Q: The target is a STAS domain protein: MSKANIVLNHGTLTVSGQLSRHSVAHIKNSEYVNWFAHGAINVDLSDVSKVDTAGLAWLFYLLEQAAHHSCQLSFSNIPEKLTKLITLSGVDGLLPITCD

The starting antibody Fv, numbered sequentially along each chain, is: VH: QITLKESGPTLVKPTQTLTLTCTFSGFSLSTFETGVSWIRQPPGKALEWLALILIGNIRFNNPSLKSRLTVTKDTSKNQVVLTMTNMDPVDTATYYCARMDFRDYFDYWGQGTLVTVSS VL: DIQMTQSPSSLSTSVGDRVTITCRASQGIEEYLAWYQQKPGKAPKLLIYEASTLQSGVASRFSGSGSGTDFTFTISSLQPEDVATYFCQQTEYLPLTFGQGTKLEIK

Structure prediction before any mutation:
């Protein structure tokens, strides 16, 4: 079973592997609290190999949780497959995306 | 303790718009782990998935019916609403709402409501 | 769309018999398949998810196996209350799709 690897370094939360129903369910509450203590985090999705509906739901969950902790989130390097899923689901423009 | 119940009209004329409400309790749509789906079953036929709604207003419609379907939610009332336009006699079916867990399986279902489309 | 084909379409057998129903997907879905039981006039009930995992509260006489495209559902010893229609459902791809059903009756 493929896992997501999620690593925080200097305000960047790097997500790699499969962003899917199995990979995000095991993240402990203490990890979320630690991440959001940074006050501003960029979520880098460049190494995401697979995404499904649960993975998309998790990104929106991150947004809601970060707002509750007064943490500003942005997202970068959105994979093409995730962009298509966002368009199909009708939530275009709701993820704060940082472009280069 | 988890329940879902469908409500709405049971008889609709061709070309009219159907509006069904799913009222649920015992769970929330404010987490990434659950969703609510609409599924229908014509008499004697297979189940057909219609739509899914998740956290953050994430929505998916069956592409075969995409232009006819709208799904919305009111989290303060624990309700999900299906709207289906331009009803036709072939749309006669029992309409269910069901909870989907994060694995895309339907673990709790409403009792269903039969909607008949005829003149 | 992923087509799910069940076999047989109907089955009549005796109490205590072993029942086997198969489901085939038109392309690979790994283990992401569920089995449901539906009695007349009732909503479906989830029995098995991820091809082989028994849902909480479901009798141990029910089981499932398979991966990829070919899946099997088994009732080890048929009971009178098992008279129903059984459906498979794939959960790997949208739109979610169901098999056409297998109607199980007792002789």
């Amino acid at each position: 079973m493929s896992k997501a690897n999620i690593v925080l370094n200097h305000g960047t939360l790097t997500v790699s592997g499969q962003l899917s129903r199995h990979s995000v369910a095991h993240i402990k509450n203490s990890e979320y609290v630690n991440w959001f203590a940074h006050g501003a985090i960029n979520v880098d999705l460049s190494d995401v190999s697979k995404v499904d509906t649960a993975g998309l739901a998790w990104l929106f969950y991150l947004l809601e949780q970060a707002a509750h902790h007064s943490c500003q989130l942005s997202f970068s390097n959105i994979p093409e497959k995730l962009t298509k899923l966002i368009t199909l689901s009708g939530v275009d423009g709701l993820l704060p995306i940082t472009c280069d | 303790q988890i329940t879902l119940k469908e409500s709405g009209p049971t008889l609709v004329k061709p070309t009219q718009t159907l509006t069904l409400t799913c009222t649920f309790s015992g769970f929330s749509l404010s987490t990434f782990e659950t969703g609510v789906s609409w599924i229908r079953q014509p008499p004697g036929k297979a189940l057909e998935w219609l739509a899914l709604i998740l956290i953050g207003n994430i929505r998916f419609n069956n592409p075969s019916l995409k232009s006819r379907l709208t799904v919305t939610k009111d989290t303060s009332k624990n309700q999900v609403v299906l709207t289906m336009t331009n009803m036709d006699p072939v749309d006669t079916a029992t309409y269910y709402c069901a909870r989907m867990d994060f694995r895309d399986y339907f673990d709790y279902w409403g009792q269903g409501t039969l909607v008949t489309v005829s003149s | 769309d992923i087509q799910m084909t069940q076999s047989p379409s109907s089955l009549s057998t005796s109490v205590g018999d072993r029942v086997t129903i198969t489901c085939r997907a038109s392309q690979g879905i790994e283990e992401y398949l569920a089995w449901y039981q539906q009695k007349p006039g009732k909503a479906p009930k989830l029995l098995i998810y991820e091809a082989s995992t028994l849902q909480s509260g479901v009798a141990s006489r029910f089981s499932g196996s398979g991966s990829g495209t070919d899946f099997t559902f088994t009732i080890s010893s048929l009971q009178p209350e098992d008279v129903a229609t059984y459906f498979c459902q794939q959960t790997e791809y949208l739109p979610l799709t169901f098999g056409q059903g297998t109607k199980l009756e007792i002789k």

A: Every structure and binding outcome here is a computational prediction, not a measurement.

Q: Would you expect VH R59V to destabilise the complex?

A: No, its predicted stability stays about the same. This CDR-H2 position hydrogen-bonds to target S89 backbone to backbone, which valine does too. The starting design remains the parent, on which the next substitution is made.

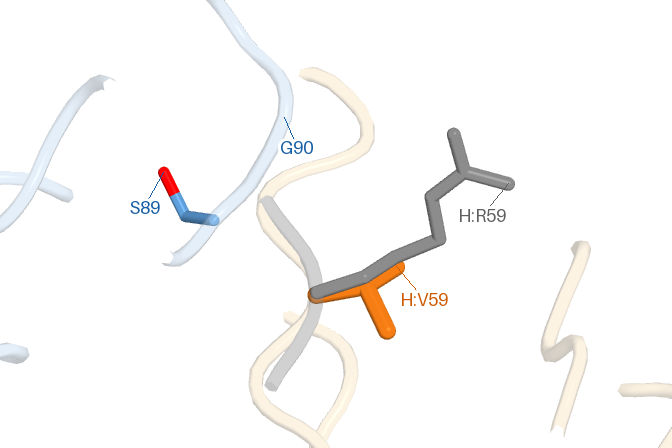
VH R59V with target S89 and G90, showing the old side chain in gray, the new in orange and target residues in blue. Only one of the repeated predictions is pictured each time, with dashes for its possible hydrogen bonds; only those that persist from model to model count as bonds in the text.

Q: Should I expect VH R59L to boost binding?

A: No, expect little change. Leucine also keeps the backbone bond to target S89, suggesting that this side chain matters little. New contacts elsewhere, including a salt bridge from VL E30 to target K50, bring no net benefit.

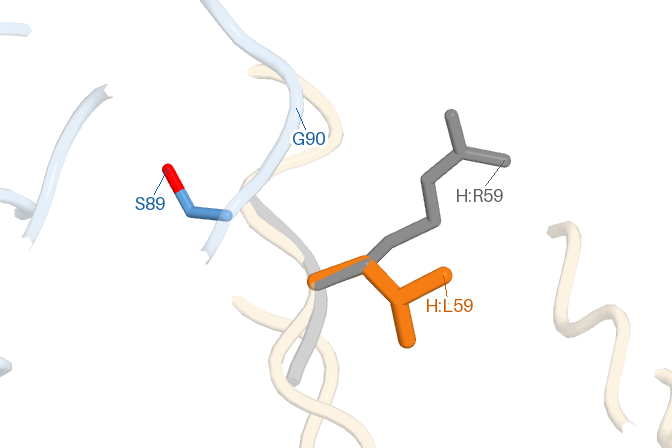
VH R59L with target S89 and G90.

Q: What does VH I58T do to binding?

A: It weakens predicted binding. Isoleucine in CDR-H2 lies against target L56, A57, F60 and V91, whereas threonine retains only A57, and the neighbouring backbone bond to target S89 disappears. A smaller, polar residue probably suits this hydrophobic patch poorly.

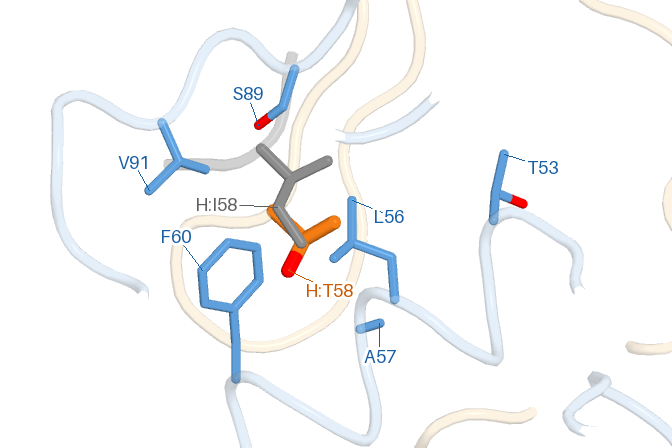
VH I58T with target L56, A57, F60 and V91.

Q: Suppose someone swaps in VH F102D. Is that an upgrade?

A: No, it is a large predicted downgrade. Phenylalanine in CDR-H3 rests on target R21 and A25. The aspartate variant cannot be placed reliably on the target, so blaming the lost ring is only an inference.

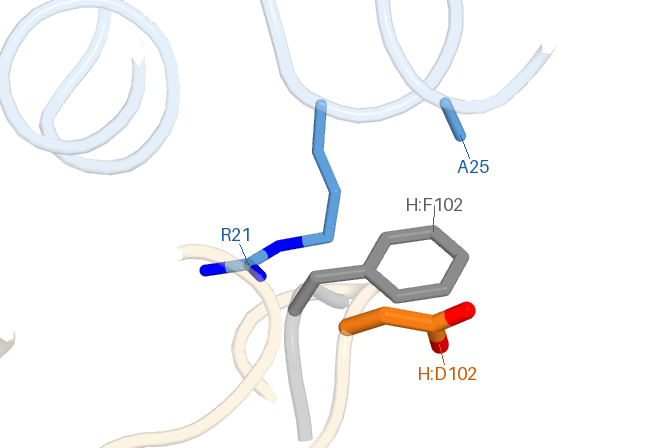
VH F102D with target R21 and A25.

Q: Does VH G56M lose or gain affinity relative to the parent?

A: It is predicted to lose affinity. This CDR-H2 glycine only grazes target F60, E64, V91 and L94. Methionine settles against target F60, but VH I55 loses contact with target E64, so the added bulk may disturb its neighbour.

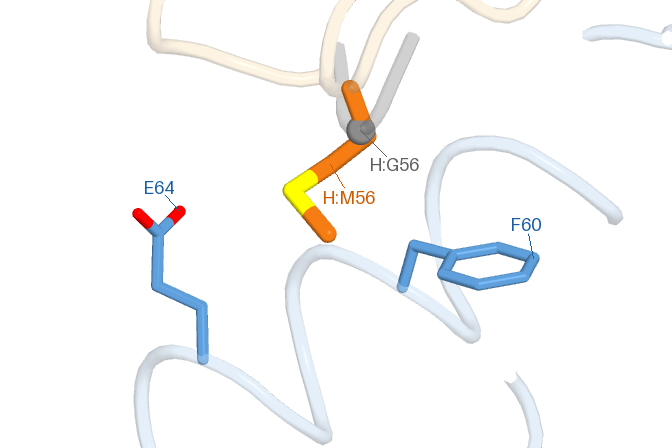
VH G56M with target F60 and E64.

Q: Would you expect VH I58A to destabilise the complex?

A: Yes, severe destabilisation is predicted, with no reliable bound arrangement to inspect. Alanine presumably cannot cover target L56, A57, F60 and V91 as isoleucine does. Together with the threonine result, this suggests a need for hydrophobic bulk.

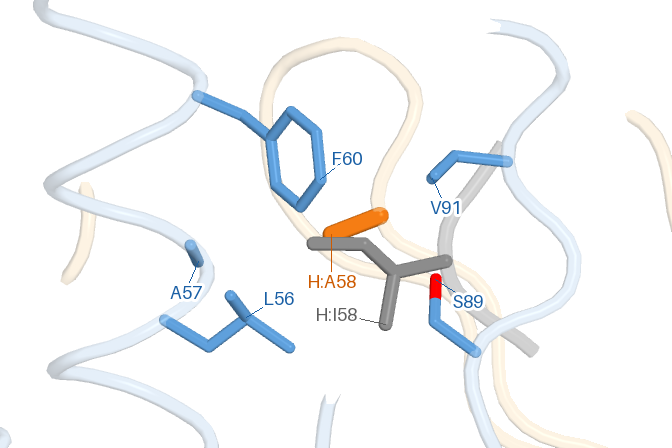
VH I58A with target L56, A57, F60 and V91.

Q: Should I expect VH F32W to boost binding?

A: Yes, a boost is predicted. Phenylalanine in CDR-H1 contacts target V24, A25, A57, W58 and Y61. Tryptophan keeps these and adds target A54, so its larger ring probably fills this nonpolar, partly aromatic surface better. This variant becomes the parent.

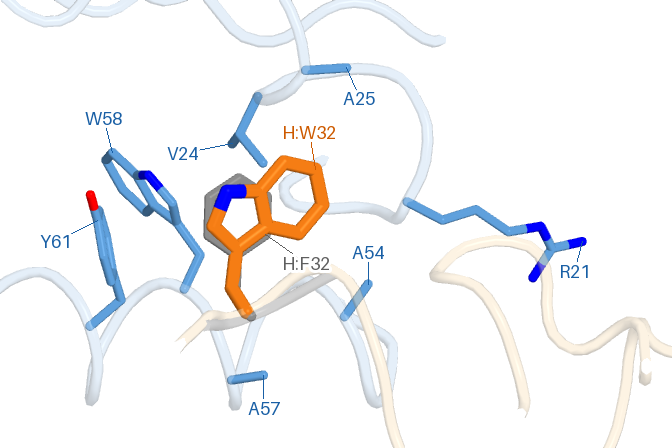
VH F32W with target V24, A25, A54, A57, W58 and Y61.

Q: What does VH F102Y do to binding?

A: It strengthens modelled binding. In the current parent, phenylalanine leans only on target R21, while tyrosine reaches A25 as well. The slightly longer aromatic side chain may fit better, though no hydrogen bond appears for its hydroxyl. The substitution is carried forward.

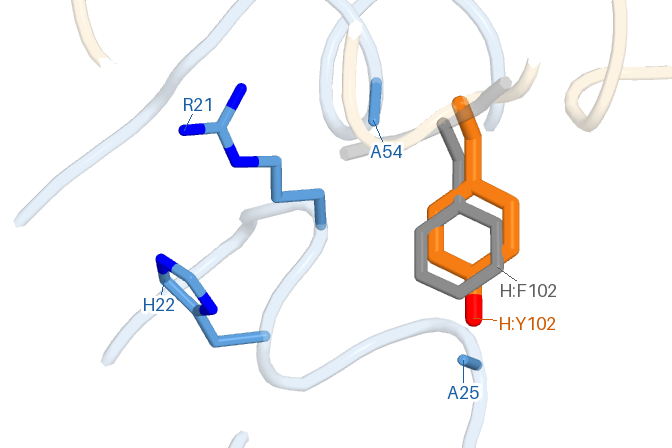
VH F102Y with target R21, H22, A25 and A54.

Q: Suppose the next step is VL E92S. Is that an upgrade?

A: No, the prediction is more of a wash. Glutamate in CDR-L3 forms a salt bridge with target R21, which serine hardly reaches. VH R103 gains a backbone hydrogen bond to that arginine, perhaps compensating. The parent keeps glutamate.

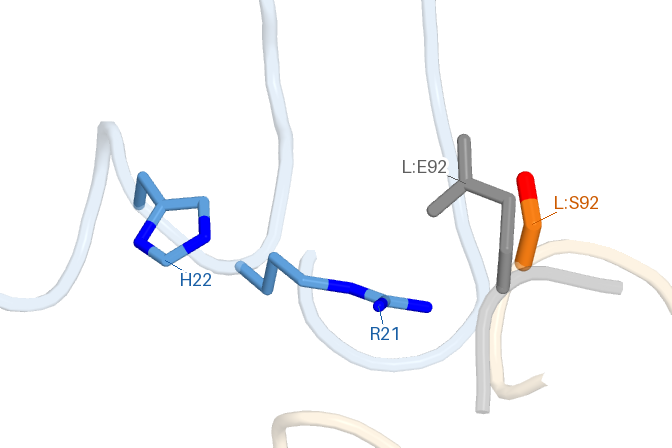
VL E92S with target R21 and H22.

Q: Does VH G56I lose or gain affinity?

A: It loses predicted affinity. Isoleucine presses against target F60 and E64, which glycine only skims, but VH I55 loses both contacts. The new side chain seems to compete with its neighbour for the same surface.

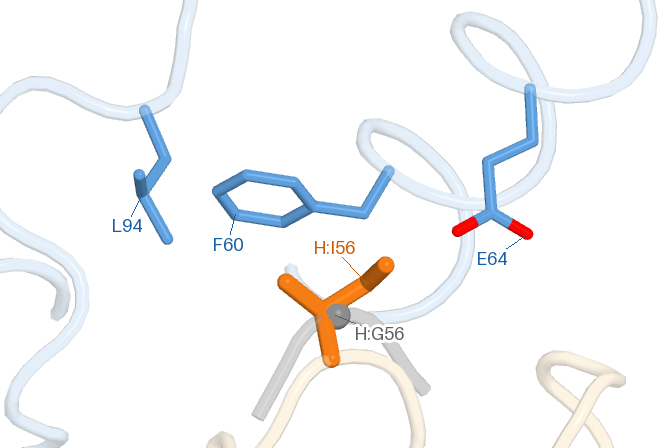
VH G56I with target F60, E64 and L94.

Q: Would you expect VH L54V to destabilise the complex?

A: Yes, the complex is predicted to be less stable. In the parent, this CDR-H2 leucine lightly brushes target T53 and A57, and the shorter valine brushes only A57. Such faint contacts do not really explain the decline.

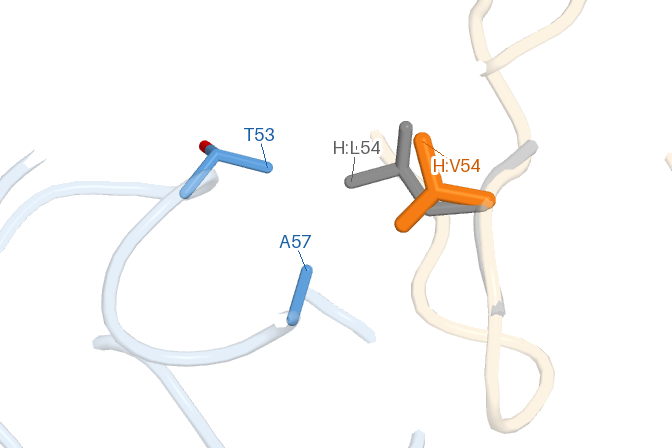
VH L54V with target T53 and A57.

Q: Should I expect VH Y102S to boost binding?

A: No, expect a decline. Tyrosine's packing against target R21 and A25 gives way to glancing contact with R21 and A54. VL Y32 also loses its hydrogen bond to target H22, though VL E50 gains one. A hydroxyl without the ring appears insufficient.

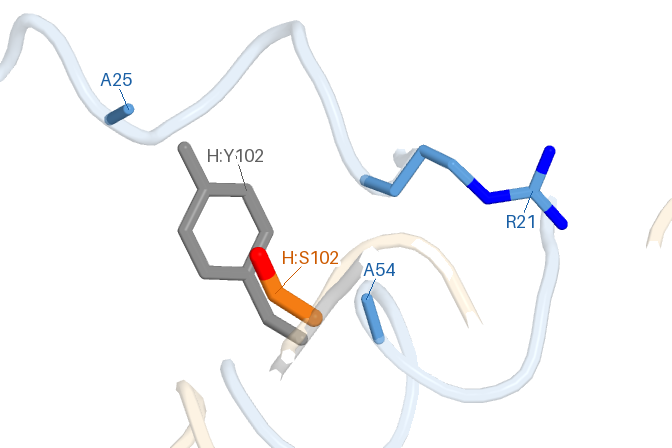
VH Y102S with target R21, A25 and A54.

Q: What does VH G56E do to binding?

A: It weakens computed binding. Unlike glycine, glutamate lies against target F60, but it brings a negative charge near target E64. Repulsion may contribute, yet methionine, isoleucine and glutamate all cost VH I55 its contact with target E64, suggesting crowding as the shared cause.

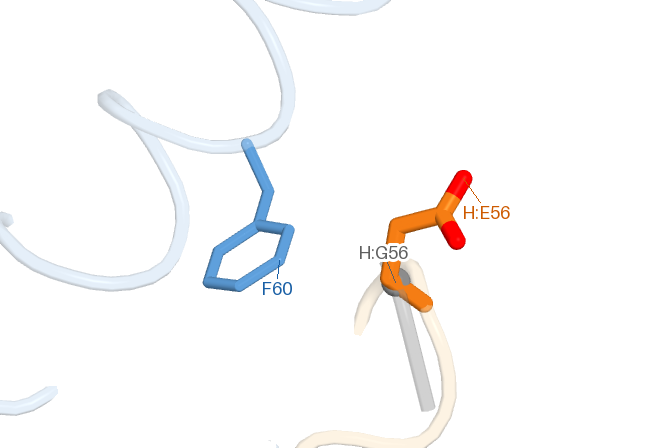
VH G56E with target F60.

Q: Would swapping in VH Y102W be an upgrade?

A: No, a downgrade is predicted. Tryptophan keeps the contacts with target R21 and A25 and adds H22, whose hydrogen bond shifts from VL Y32 to VL E50. The bigger ring may unsettle this part of the interface despite touching more of it.

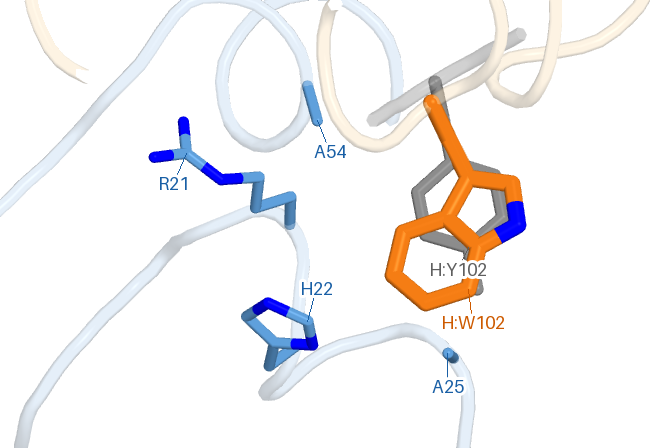
VH Y102W with target R21, H22, A25 and A54.

Q: Does VH D104N lose or gain affinity relative to the parent?

A: It gains predicted affinity and becomes the parent. Aspartate in CDR-H3 forms a salt bridge with target R21, whereas neutral asparagine scarcely meets R21 and T53. VH W32 also loses contact with target A54, so the contacts do not explain the gain. Possibly a partly buried charge costs more than its salt bridge returns.

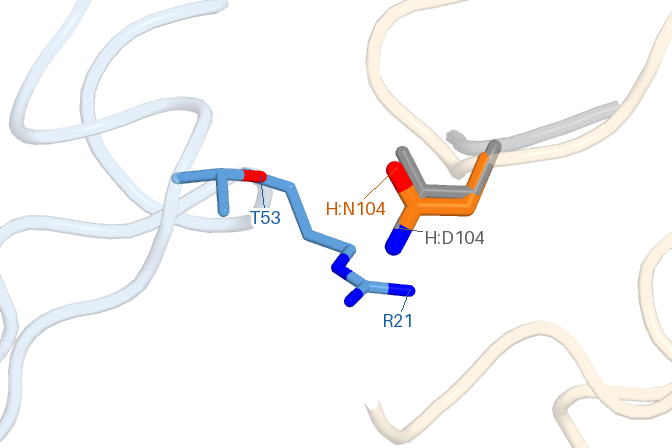
VH D104N with target R21 and T53.

Q: Which design is best overall?

A: The one carrying VH F32W/F102Y/D104N, which has a confidently modelled interface and is predicted to bind far better than the start: VH: QITLKESGPTLVKPTQTLTLTCTFSGFSLSTWETGVSWIRQPPGKALEWLALILIGNIRFNNPSLKSRLTVTKDTSKNQVVLTMTNMDPVDTATYYCARMDYRNYFDYWGQGTLVTVSS VL: DIQMTQSPSSLSTSVGDRVTITCRASQGIEEYLAWYQQKPGKAPKLLIYEASTLQSGVASRFSGSGSGTDFTFTISSLQPEDVATYFCQQTEYLPLTFGQGTKLEIK

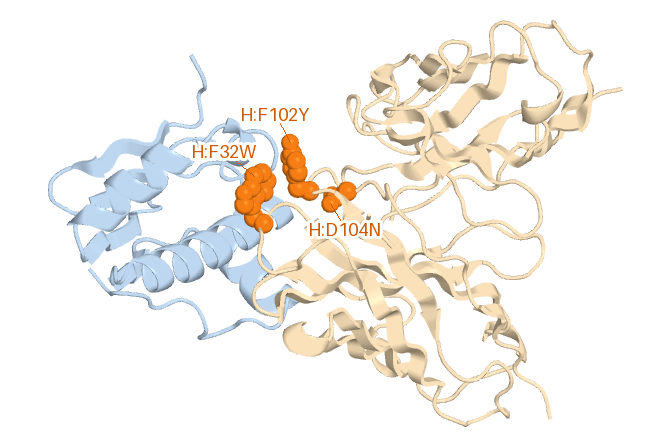
The final complex, with the target pale blue, the binder pale orange and the VH F32W/F102Y/D104N side chains as orange spheres.

Q: What does this target want from a binder?

A: The predictions favor hydrophobic coverage of its helices: tryptophan at VH 32 against target V24, A25, A57, W58 and Y61, and isoleucine at VH 58 against target L56, A57, F60 and the loop residue V91. VH I55 and VH F60, neither varied, extend that packing, while VH 59 contributes through its backbone.

Around target R21, they favor tyrosine at VH 102 and neutral asparagine at VH 104. VL Y32 hydrogen-bonds to target H22, and the VL E92 salt bridge appears dispensable.

They argue against replacing VH G56 with a bulky residue, shortening VH L54 or VH I58, and putting either a small polar residue or tryptophan at VH 102.